Design review of a minibinder against a UspA domain-containing protein

The target was a UspA domain-containing protein from Motiliproteus.

Target sequence: MSKNILLPVDPQEPELVNKALNMAVTQAREQNATLHVLTVLPGFNNPMVASYFPEDAMKQALKTASEKLSSYLEENAPSDIQVQLHAQSGNPYKQILKLAEKLKAELIVIPSRKRNRVDQVLLGSVTAKVVERASCSVLVVRA

Starting binder sequence: MLEKILKIVEEIVKEDPYAIIKFYFAFKDKNGDPIEVILAVNPKYMTPEESAEAIYRVLKLGQ

Predicted starting complex, target first:
Amino acid sequence: MSKNILLPVDPQEPELVNKALNMAVTQAREQNATLHVLTVLPGFNNPMVASYFPEDAMKQALKTASEKLSSYLEENAPSDIQVQLHAQSGNPYKQILKLAEKLKAELIVIPSRKRNRVDQVLLGSVTAKVVERASCSVLVVRA
Amino acid sequence: MLEKILKIVEEIVKEDPYAIIKFYFAFKDKNGDPIEVILAVNPKYMTPEESAEAIYRVLKLGQ
């Protein structure tokens, strides 16, 4: 019924995001799917370290990341598809898989930095874990 | 085209029904810049028909 495509992005790597976004948009149009764009900020993994920061620091970081992502999408995503923004903190591959399961996503589109060795070895650890564990197809876009 | 893709997927799954299958594609974007993509499908969760459809959709991106 409703179809969903998930695109995790790192807003600090805009060149990588552009190619993956274009492919995700094309897939969303073809399938009449909503495109879900997710950014994951690293959280504080150690509770003792986390206690040293203001209580609202992560909330403000997520708000800033969401605003930056929204501005990027207004400039770069077409207005003819449905787009939803998601900002989470925590472990990237776990958050990607969690949202993909929640949405029953048809496809995860992952931007991945090209490594110059062998193609099968050089998925980064986040991408490799998503590929291994996702219950839907995963499209890895190498830049 | 889809029938040929399905046959290829079925043969791969027959040889190893549990391994994640990765398909490599090289094509150019709208600006003529090279793009490499990998489509990963997992036979644990996807039928050969679903996998073949996913592959076909990626092939259309290159055309």
């Amino acid at each position: 019924m409703s179809k969903n495509i998930l695109l995790p992005v790192d807003p600090q790597e805009p060149e990588l995001v552009n190619k993956a976004l274009n492919m995700a948009v094309t897939q969303a149009r073809e399938q009449n799917a909503t495109l879900h764009v997710l950014t994951v900020l690293p959280g504080f993994n150690n509770p003792m370290v986390a206690s040293y920061f203001p209580e609202d620091a992560m909330k403000q970081a997520l708000k800033t990341a969401s605003e930056k992502l929204s501005s990027y999408l207004e400039e770069n995503a077409p207005s003819d598809i449905q787009v939803q923004l998601h900002a989470q903190s925590g472990n990237p591959y776990k958050q990607i898989l969690k949202l993909a399961e929640k949405l029953k996503a048809e496809l995860i589109v992952i931007p991945s930095r090209k490594r110059n060795r062998v193609d099968q070895v050089l998925l980064g650890s986040v991408t490799a874990k998503v590929v291994e564990r996702a219950s839907c197809s995963v499209l890895v876009v190498r830049a | 085209m889809l029938e040929k893709i399905l046959k290829i997927v079925e043969e791969i799954v027959k040889e190893d029904p549990y391994a994640i299958i990765k398909f490599y594609f090289a094509f150019k974007d709208k600006n003529g810049d090279p793009i490499e993509v990998i489509l990963a499908v997992n036979p644990k969760y996807m039928t050969p028909e679903e996998s073949a459809e996913a592959i076909y959709r990626v092939l259309k991106l290159g055309q």

All structures and outcomes described here were predicted by a model, and none was measured in an experiment.

The first design made three changes to the binder, E36D, A40S and Y45I, and my read of the prediction was a large loss in affinity. In the starting binder, Glu36 had formed salt bridges with target Lys114 and Arg142, Ala40 had rested against target Val131, and Tyr45 had covered target Ala134 and Ser135. The variant could not be placed reliably on the target, and no single change could be blamed. The starting sequence remained the working design.

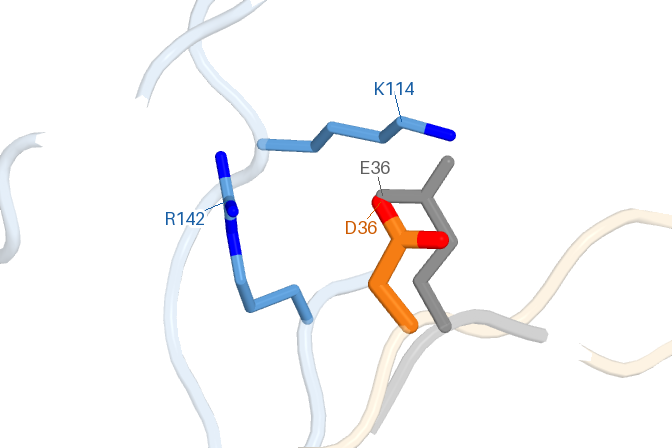
E36D is shown with target Lys114 and Arg142, with the old side chain in gray, the new one in orange and target residues in blue. Here and below, any dashes link polar atoms that lie close in one sampled model; the description keeps to bonds found in a majority of the models.

As a result of I12L, predicted affinity fell sharply. Ile12 sat in the binder's first helix and made no consistent contact with the target, yet with leucine there the binding geometry became uncertain. The contacts did not explain this, though the differently branched side chain may have disturbed the binder's own packing.

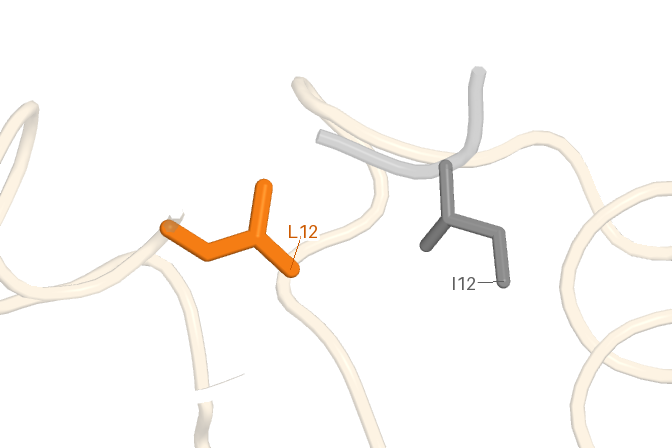
I12L is shown laid onto the earlier design's pose, with no target residue close enough to draw.

With I20V, I38R and L61D together, the binder was predicted to underperform the working design by a wide margin. Binder Ile20 had touched target Val131 and Glu132, Ile38 had lain against target Arg142, and Leu61 had met target Thr26. No dependable complex emerged. Charging two hydrophobic contact positions, one with a positive charge beside a target arginine, was a plausible cause, but the changes were not separated.

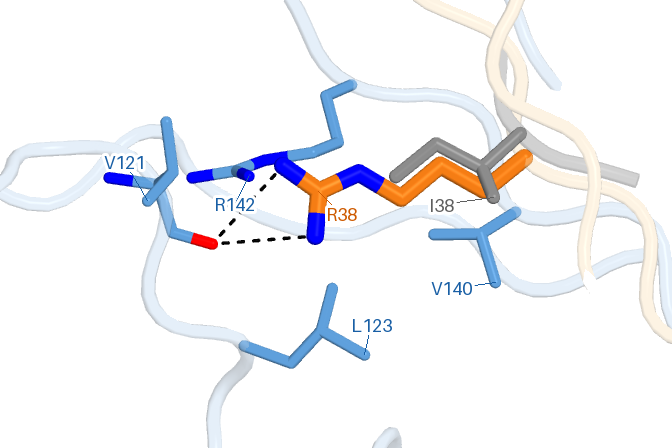
I38R is shown with target Val121, Leu123, Val140 and Arg142.

Carrying I20L, the binder was expected to bind about as well as the working design. In this binder loop, leucine kept the contact with target Val131 and gave up the one with Glu132, while elsewhere binder Tyr24 reached target Val121. The position appeared to tolerate a similar hydrophobic side chain, but the change was not kept.

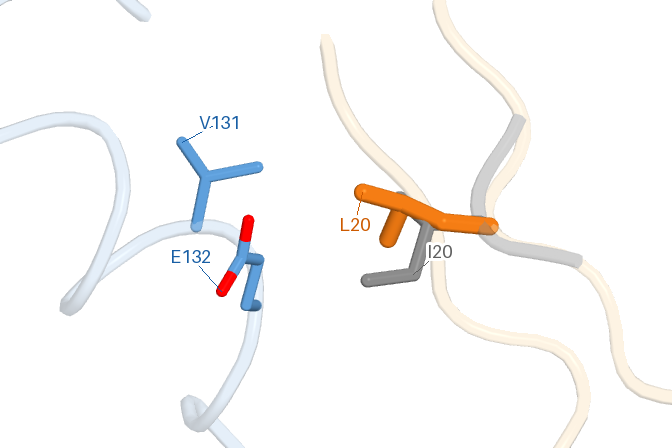
I20L is shown with target Val131 and Glu132.

A40E seemed to hurt predicted binding severely. Ala40, on the binder's second strand, had shared a backbone hydrogen bond with target Val138 and set its methyl group against target Val131. With glutamate, the model found no convincing arrangement. A long, charged side chain probably fitted poorly among these valines, where the two backbones ran close together.

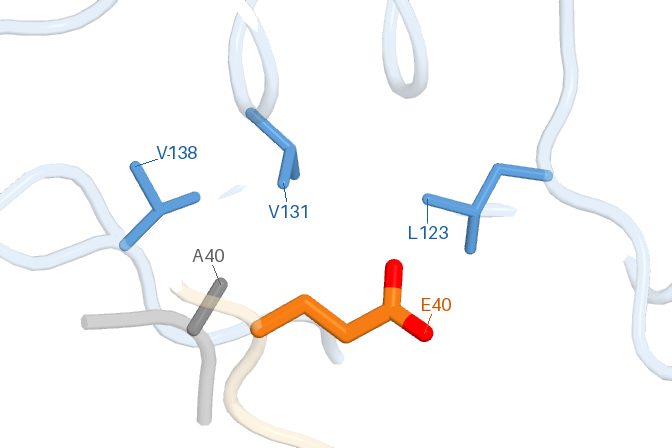
A40E is shown with target Leu123, Val131 and Val138.

The A40G variant's modelled grip on the target was tighter than before. Binder Gly40 lost the contact with target Val131 but kept the backbone hydrogen bond to target Val138. Nearby, binder Ile38 gained packing against target Val121, and binder Val41 against target Ser137. Removing the methyl group may have let the strand settle more comfortably, even though binder Ile20 left target Val131 and binder Glu36 lost its salt bridge to target Arg142. This variant became the working design.

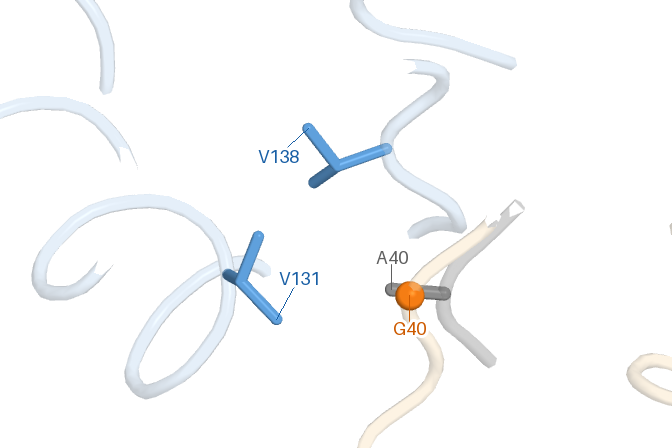
A40G is shown with target Val131 and Val138.

My read on P34D was probably no real difference in predicted affinity. Pro34, early in the binder's second strand, had made a hydrogen bond through its backbone to target Lys19, and aspartate did the same. A contact made by the main chain plausibly depended little on the side chain. The working design stayed as it was.

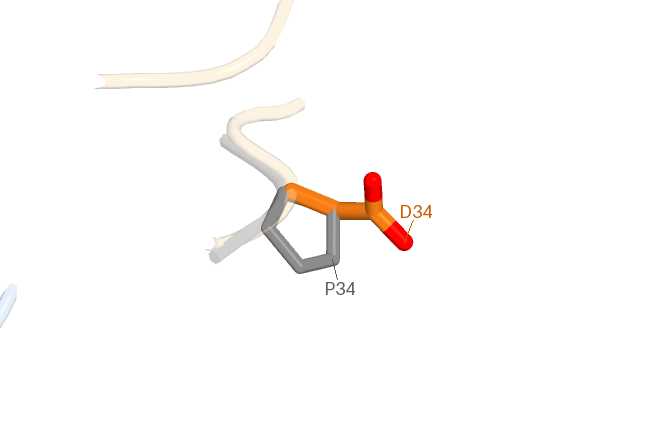
P34D is shown with no target residue near enough to draw.

With K22L, Y24I and L39E, much of the computed affinity was lost. On the binder's first strand, Lys22 had grazed target Leu123 and Tyr24 had leaned on target Val121, while on its second strand Leu39 had packed against target Leu139. The variant had no trustworthy placement. Setting a carboxylate against a leucine was a likely cost, although the other two changes could also have contributed.

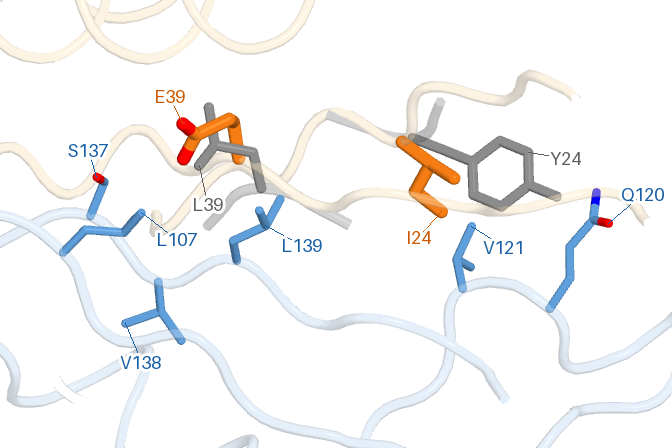
L39E and Y24I are shown laid onto the earlier design's pose, with target Leu107, Gln120, Val121, Ser137, Val138 and Leu139.

Assessed with E36W, L39V and L61M, the binder fell far short of the working design in the predictions. Binder Trp36 kept the backbone hydrogen bond to target Arg142 but packed against target Gln120 instead. The shorter Val39 only brushed target Val138 and Leu139, and Met61 added target Gln27 to its position's contacts with Met23 and Thr26. Binder Ile38 also lost target Val121. Thinner hydrophobic packing along the strand may have outweighed the new contacts.

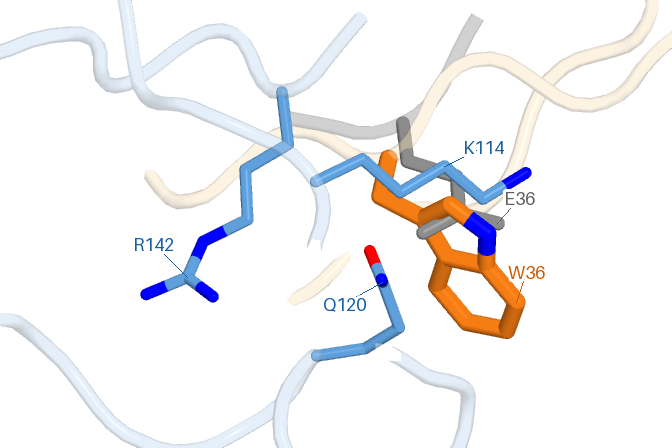
E36W is shown with target Lys114, Gln120 and Arg142.

Carrying A26P, the binder was predicted to bind worse than the working design. Neither residue at this position in the binder's first strand held a lasting target contact. Proline lacks the amide hydrogen used in sheet bonding and restricts the backbone, so it may have distorted the sheet. In keeping with that, binder Val37 lost target Val141 and binder Val41 lost target Ser137, although salt bridges formed elsewhere.

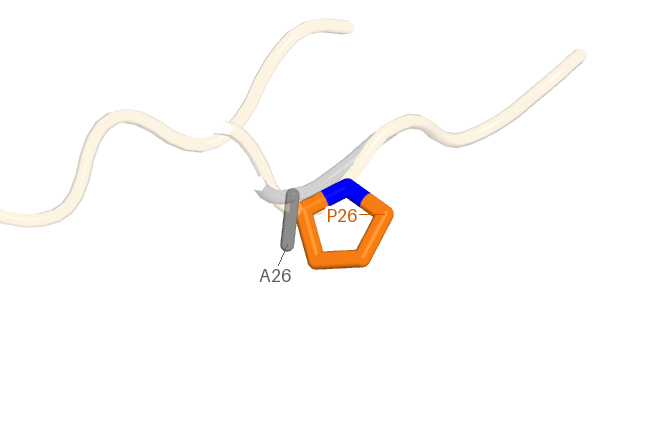
A26P is shown with no target residue within drawing range.

The combination of Y45A, A54V and L61R appeared to weaken modelled binding greatly. Binder Tyr45 had lain over target Arg133 and Ser135, Ala54 had just reached target Ser137, and Leu61 had rested on target Met23 and Thr26. The new complex was too uncertain to interpret. Removing an aromatic ring, enlarging a helix residue and charging a hydrophobic contact were all possible causes.

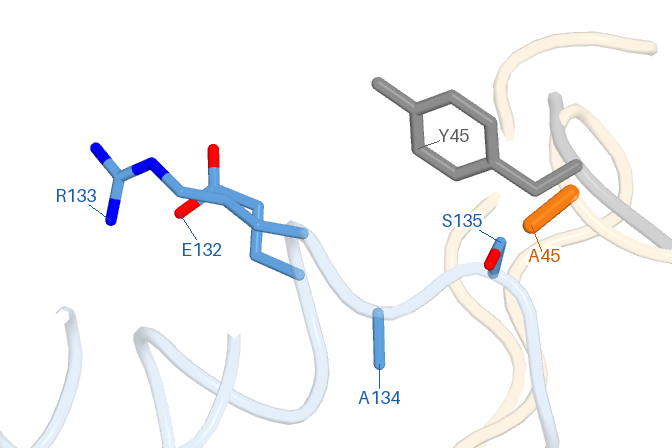
Y45A is shown laid onto the earlier design's pose, with target Glu132, Arg133, Ala134 and Ser135.

With Y18K, F25K and P34D, the binder's predicted grip was far tighter than before. Binder positions 18, in a loop, and 25, in the first strand, had no regular target contact before or after, and Asp34 kept the backbone hydrogen bond to target Lys19. Binder Ile35 traded target Met23 for Lys19, binder Val37 also left Met23, and binder Tyr45 gained target Ala134. Binder Arg57 no longer sat near the like charge of target Lys3.

Because P34D alone had made little difference, one or both lysines probably mattered, perhaps together with the aspartate. They may have acted through the binder's fold or surface charge, since direct contacts did not explain a gain of this size. All three changes joined A40G in the working design.

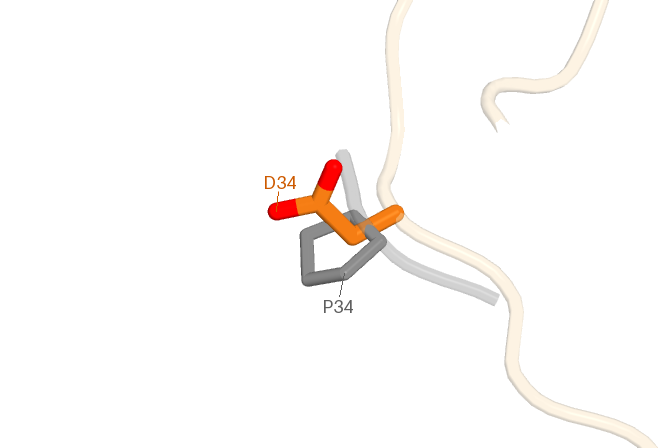
P34D is shown without target residues, none being close enough to draw.

My read on L39Y was a large loss in predicted affinity. Binder Leu39 had packed against target Leu139, whereas tyrosine lay against target Ser137 and hydrogen-bonded to it. Binder Met46 also lost its contact with target Cys136. The added polar bond apparently did not make up for the fit between the two leucines.

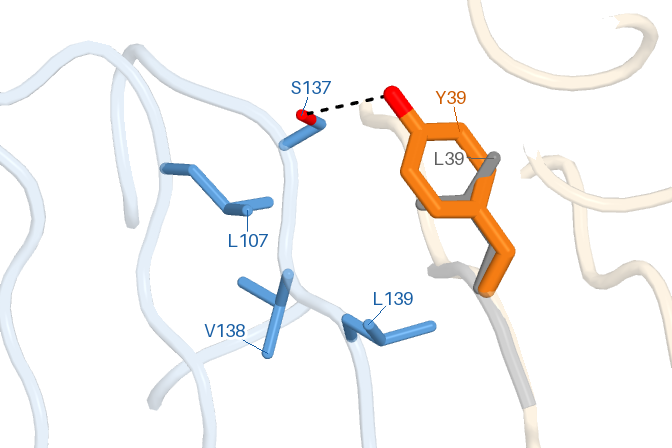
L39Y is shown with target Leu107, Ser137, Val138 and Leu139.

As a result of Y24F, E36L and L39V, expected affinity dropped steeply. Binder Tyr24 had contacted target Gln120, Glu36 had lain along target Arg142, and Leu39 had met target Leu139. The model could not settle on how this variant bound. Losing an acid beside the arginine or shortening the side chain at binder position 39 could have mattered, as could removing the tyrosine hydroxyl.

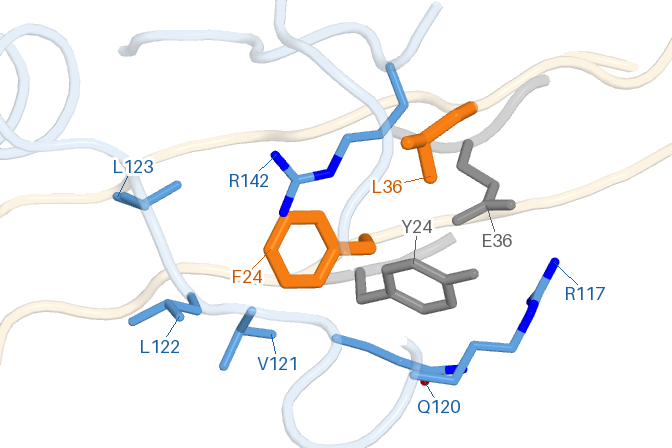
Y24F and E36L are shown laid onto the earlier design's pose, with target Arg117, Gln120, Val121, Leu122, Leu123 and Arg142.

When Y24F, A54M and R57Q were assessed, the binder was computed to perform far below the working design. Binder Phe24 kept the contact with target Gln120. In the binder's second helix, Met54 only skimmed target Leu107 and Ser137, and Gln57 lost the arginine's faint contacts with target Glu30 and Gln31. Around target Lys19, the hydrogen bond from binder Asp34 gave way to contacts from binder Asp29 and Asp33. The bulkier methionine may have shifted the helix, but the contacts offered no clear cause.

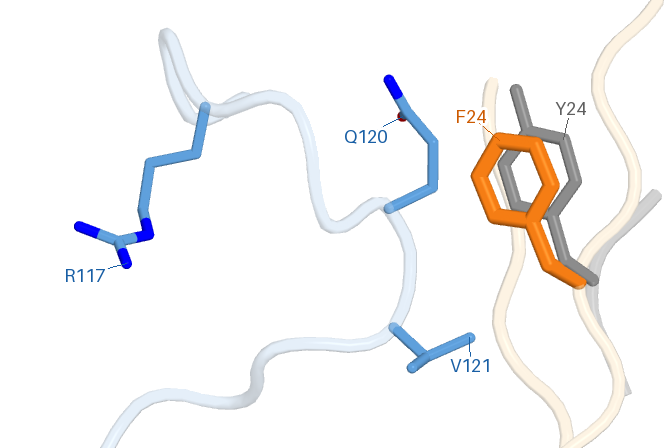
Y24F is shown with target Arg117, Gln120 and Val121.

Carrying L39I, M46F and L61F, the binder was predicted to bind much worse than the working design. Binder Ile39 still met target Leu139, Phe46 kept target Cys136 but lost Ser137, and Phe61 lay against target Thr26 and Glu30 in place of Met23. All three positions stayed hydrophobic, which suggested that shape mattered at one or more of them.

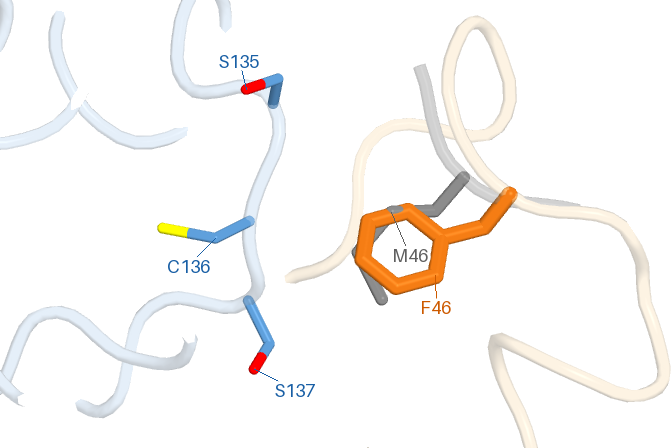
M46F is shown with target Ser135, Cys136 and Ser137.

I35L seemed to do heavy damage to predicted binding. Ile35, in the binder's second strand, had packed against target Lys19, and the leucine variant could not be positioned with any certainty. Isoleucine branches next to the backbone and favors strands more than leucine does, so it may have helped hold this segment in shape.

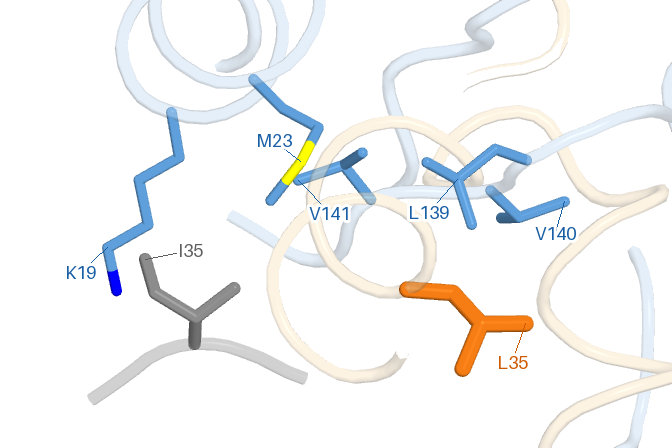
I35L is shown laid onto the earlier design's pose, with target Lys19, Met23, Leu139, Val140 and Val141.

The best design overall carried Y18K, F25K, P34D and A40G. It was predicted to bind far better than the starting binder, and its interface was modelled with confidence.

Final binder sequence: MLEKILKIVEEIVKEDPKAIIKFYKAFKDKNGDDIEVILGVNPKYMTPEESAEAIYRVLKLGQ

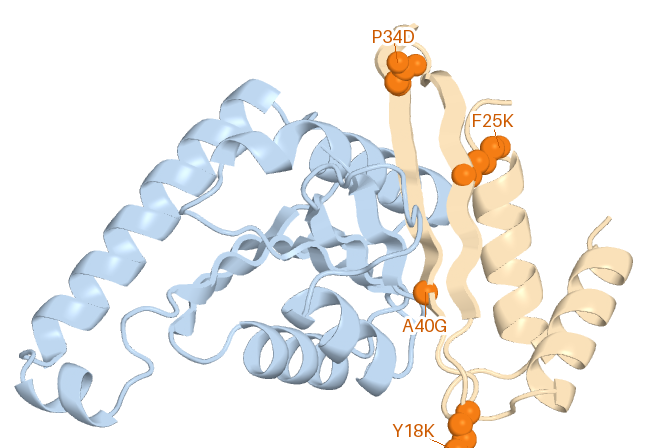
The whole final complex is shown with the target in pale blue, the binder in pale orange and the side chains that differ from the start as orange spheres.

For this target, the predictions favored a binder strand paired with the target's own strand, with backbone hydrogen bonds from binder Glu36, Ile38 and Gly40 to target Arg142, Val140 and Val138, respectively. Aliphatic side chains lined that pairing: binder Val37 against target Leu139 and Val141, Ile38 against target Val121 and Leu123, and Leu39 against target Leu139. Single changes supported glycine at binder position 40, leucine at 39 and isoleucine at 35. Glutamate at 36 suited the neighboring target arginine, though it was only ever replaced alongside other changes.

Around the strand, the favored design set binder Lys22 and Tyr24 against the target loop from Gln120 to Leu123, binder Tyr45 and Met46 against target Arg133 to Ser137, and binder Leu61 against target Met23. Away from the interface, lysines at binder positions 18 and 25 were favored as part of a set with Asp34. The predictions argued against glutamate at binder position 40, tyrosine at 39 and proline at 26 and, less directly, against charges at 38, 39 or 61. They also called for care with conservative swaps, since leucine in place of isoleucine was tolerated at binder position 20 but carried a large predicted cost at 12 and 35.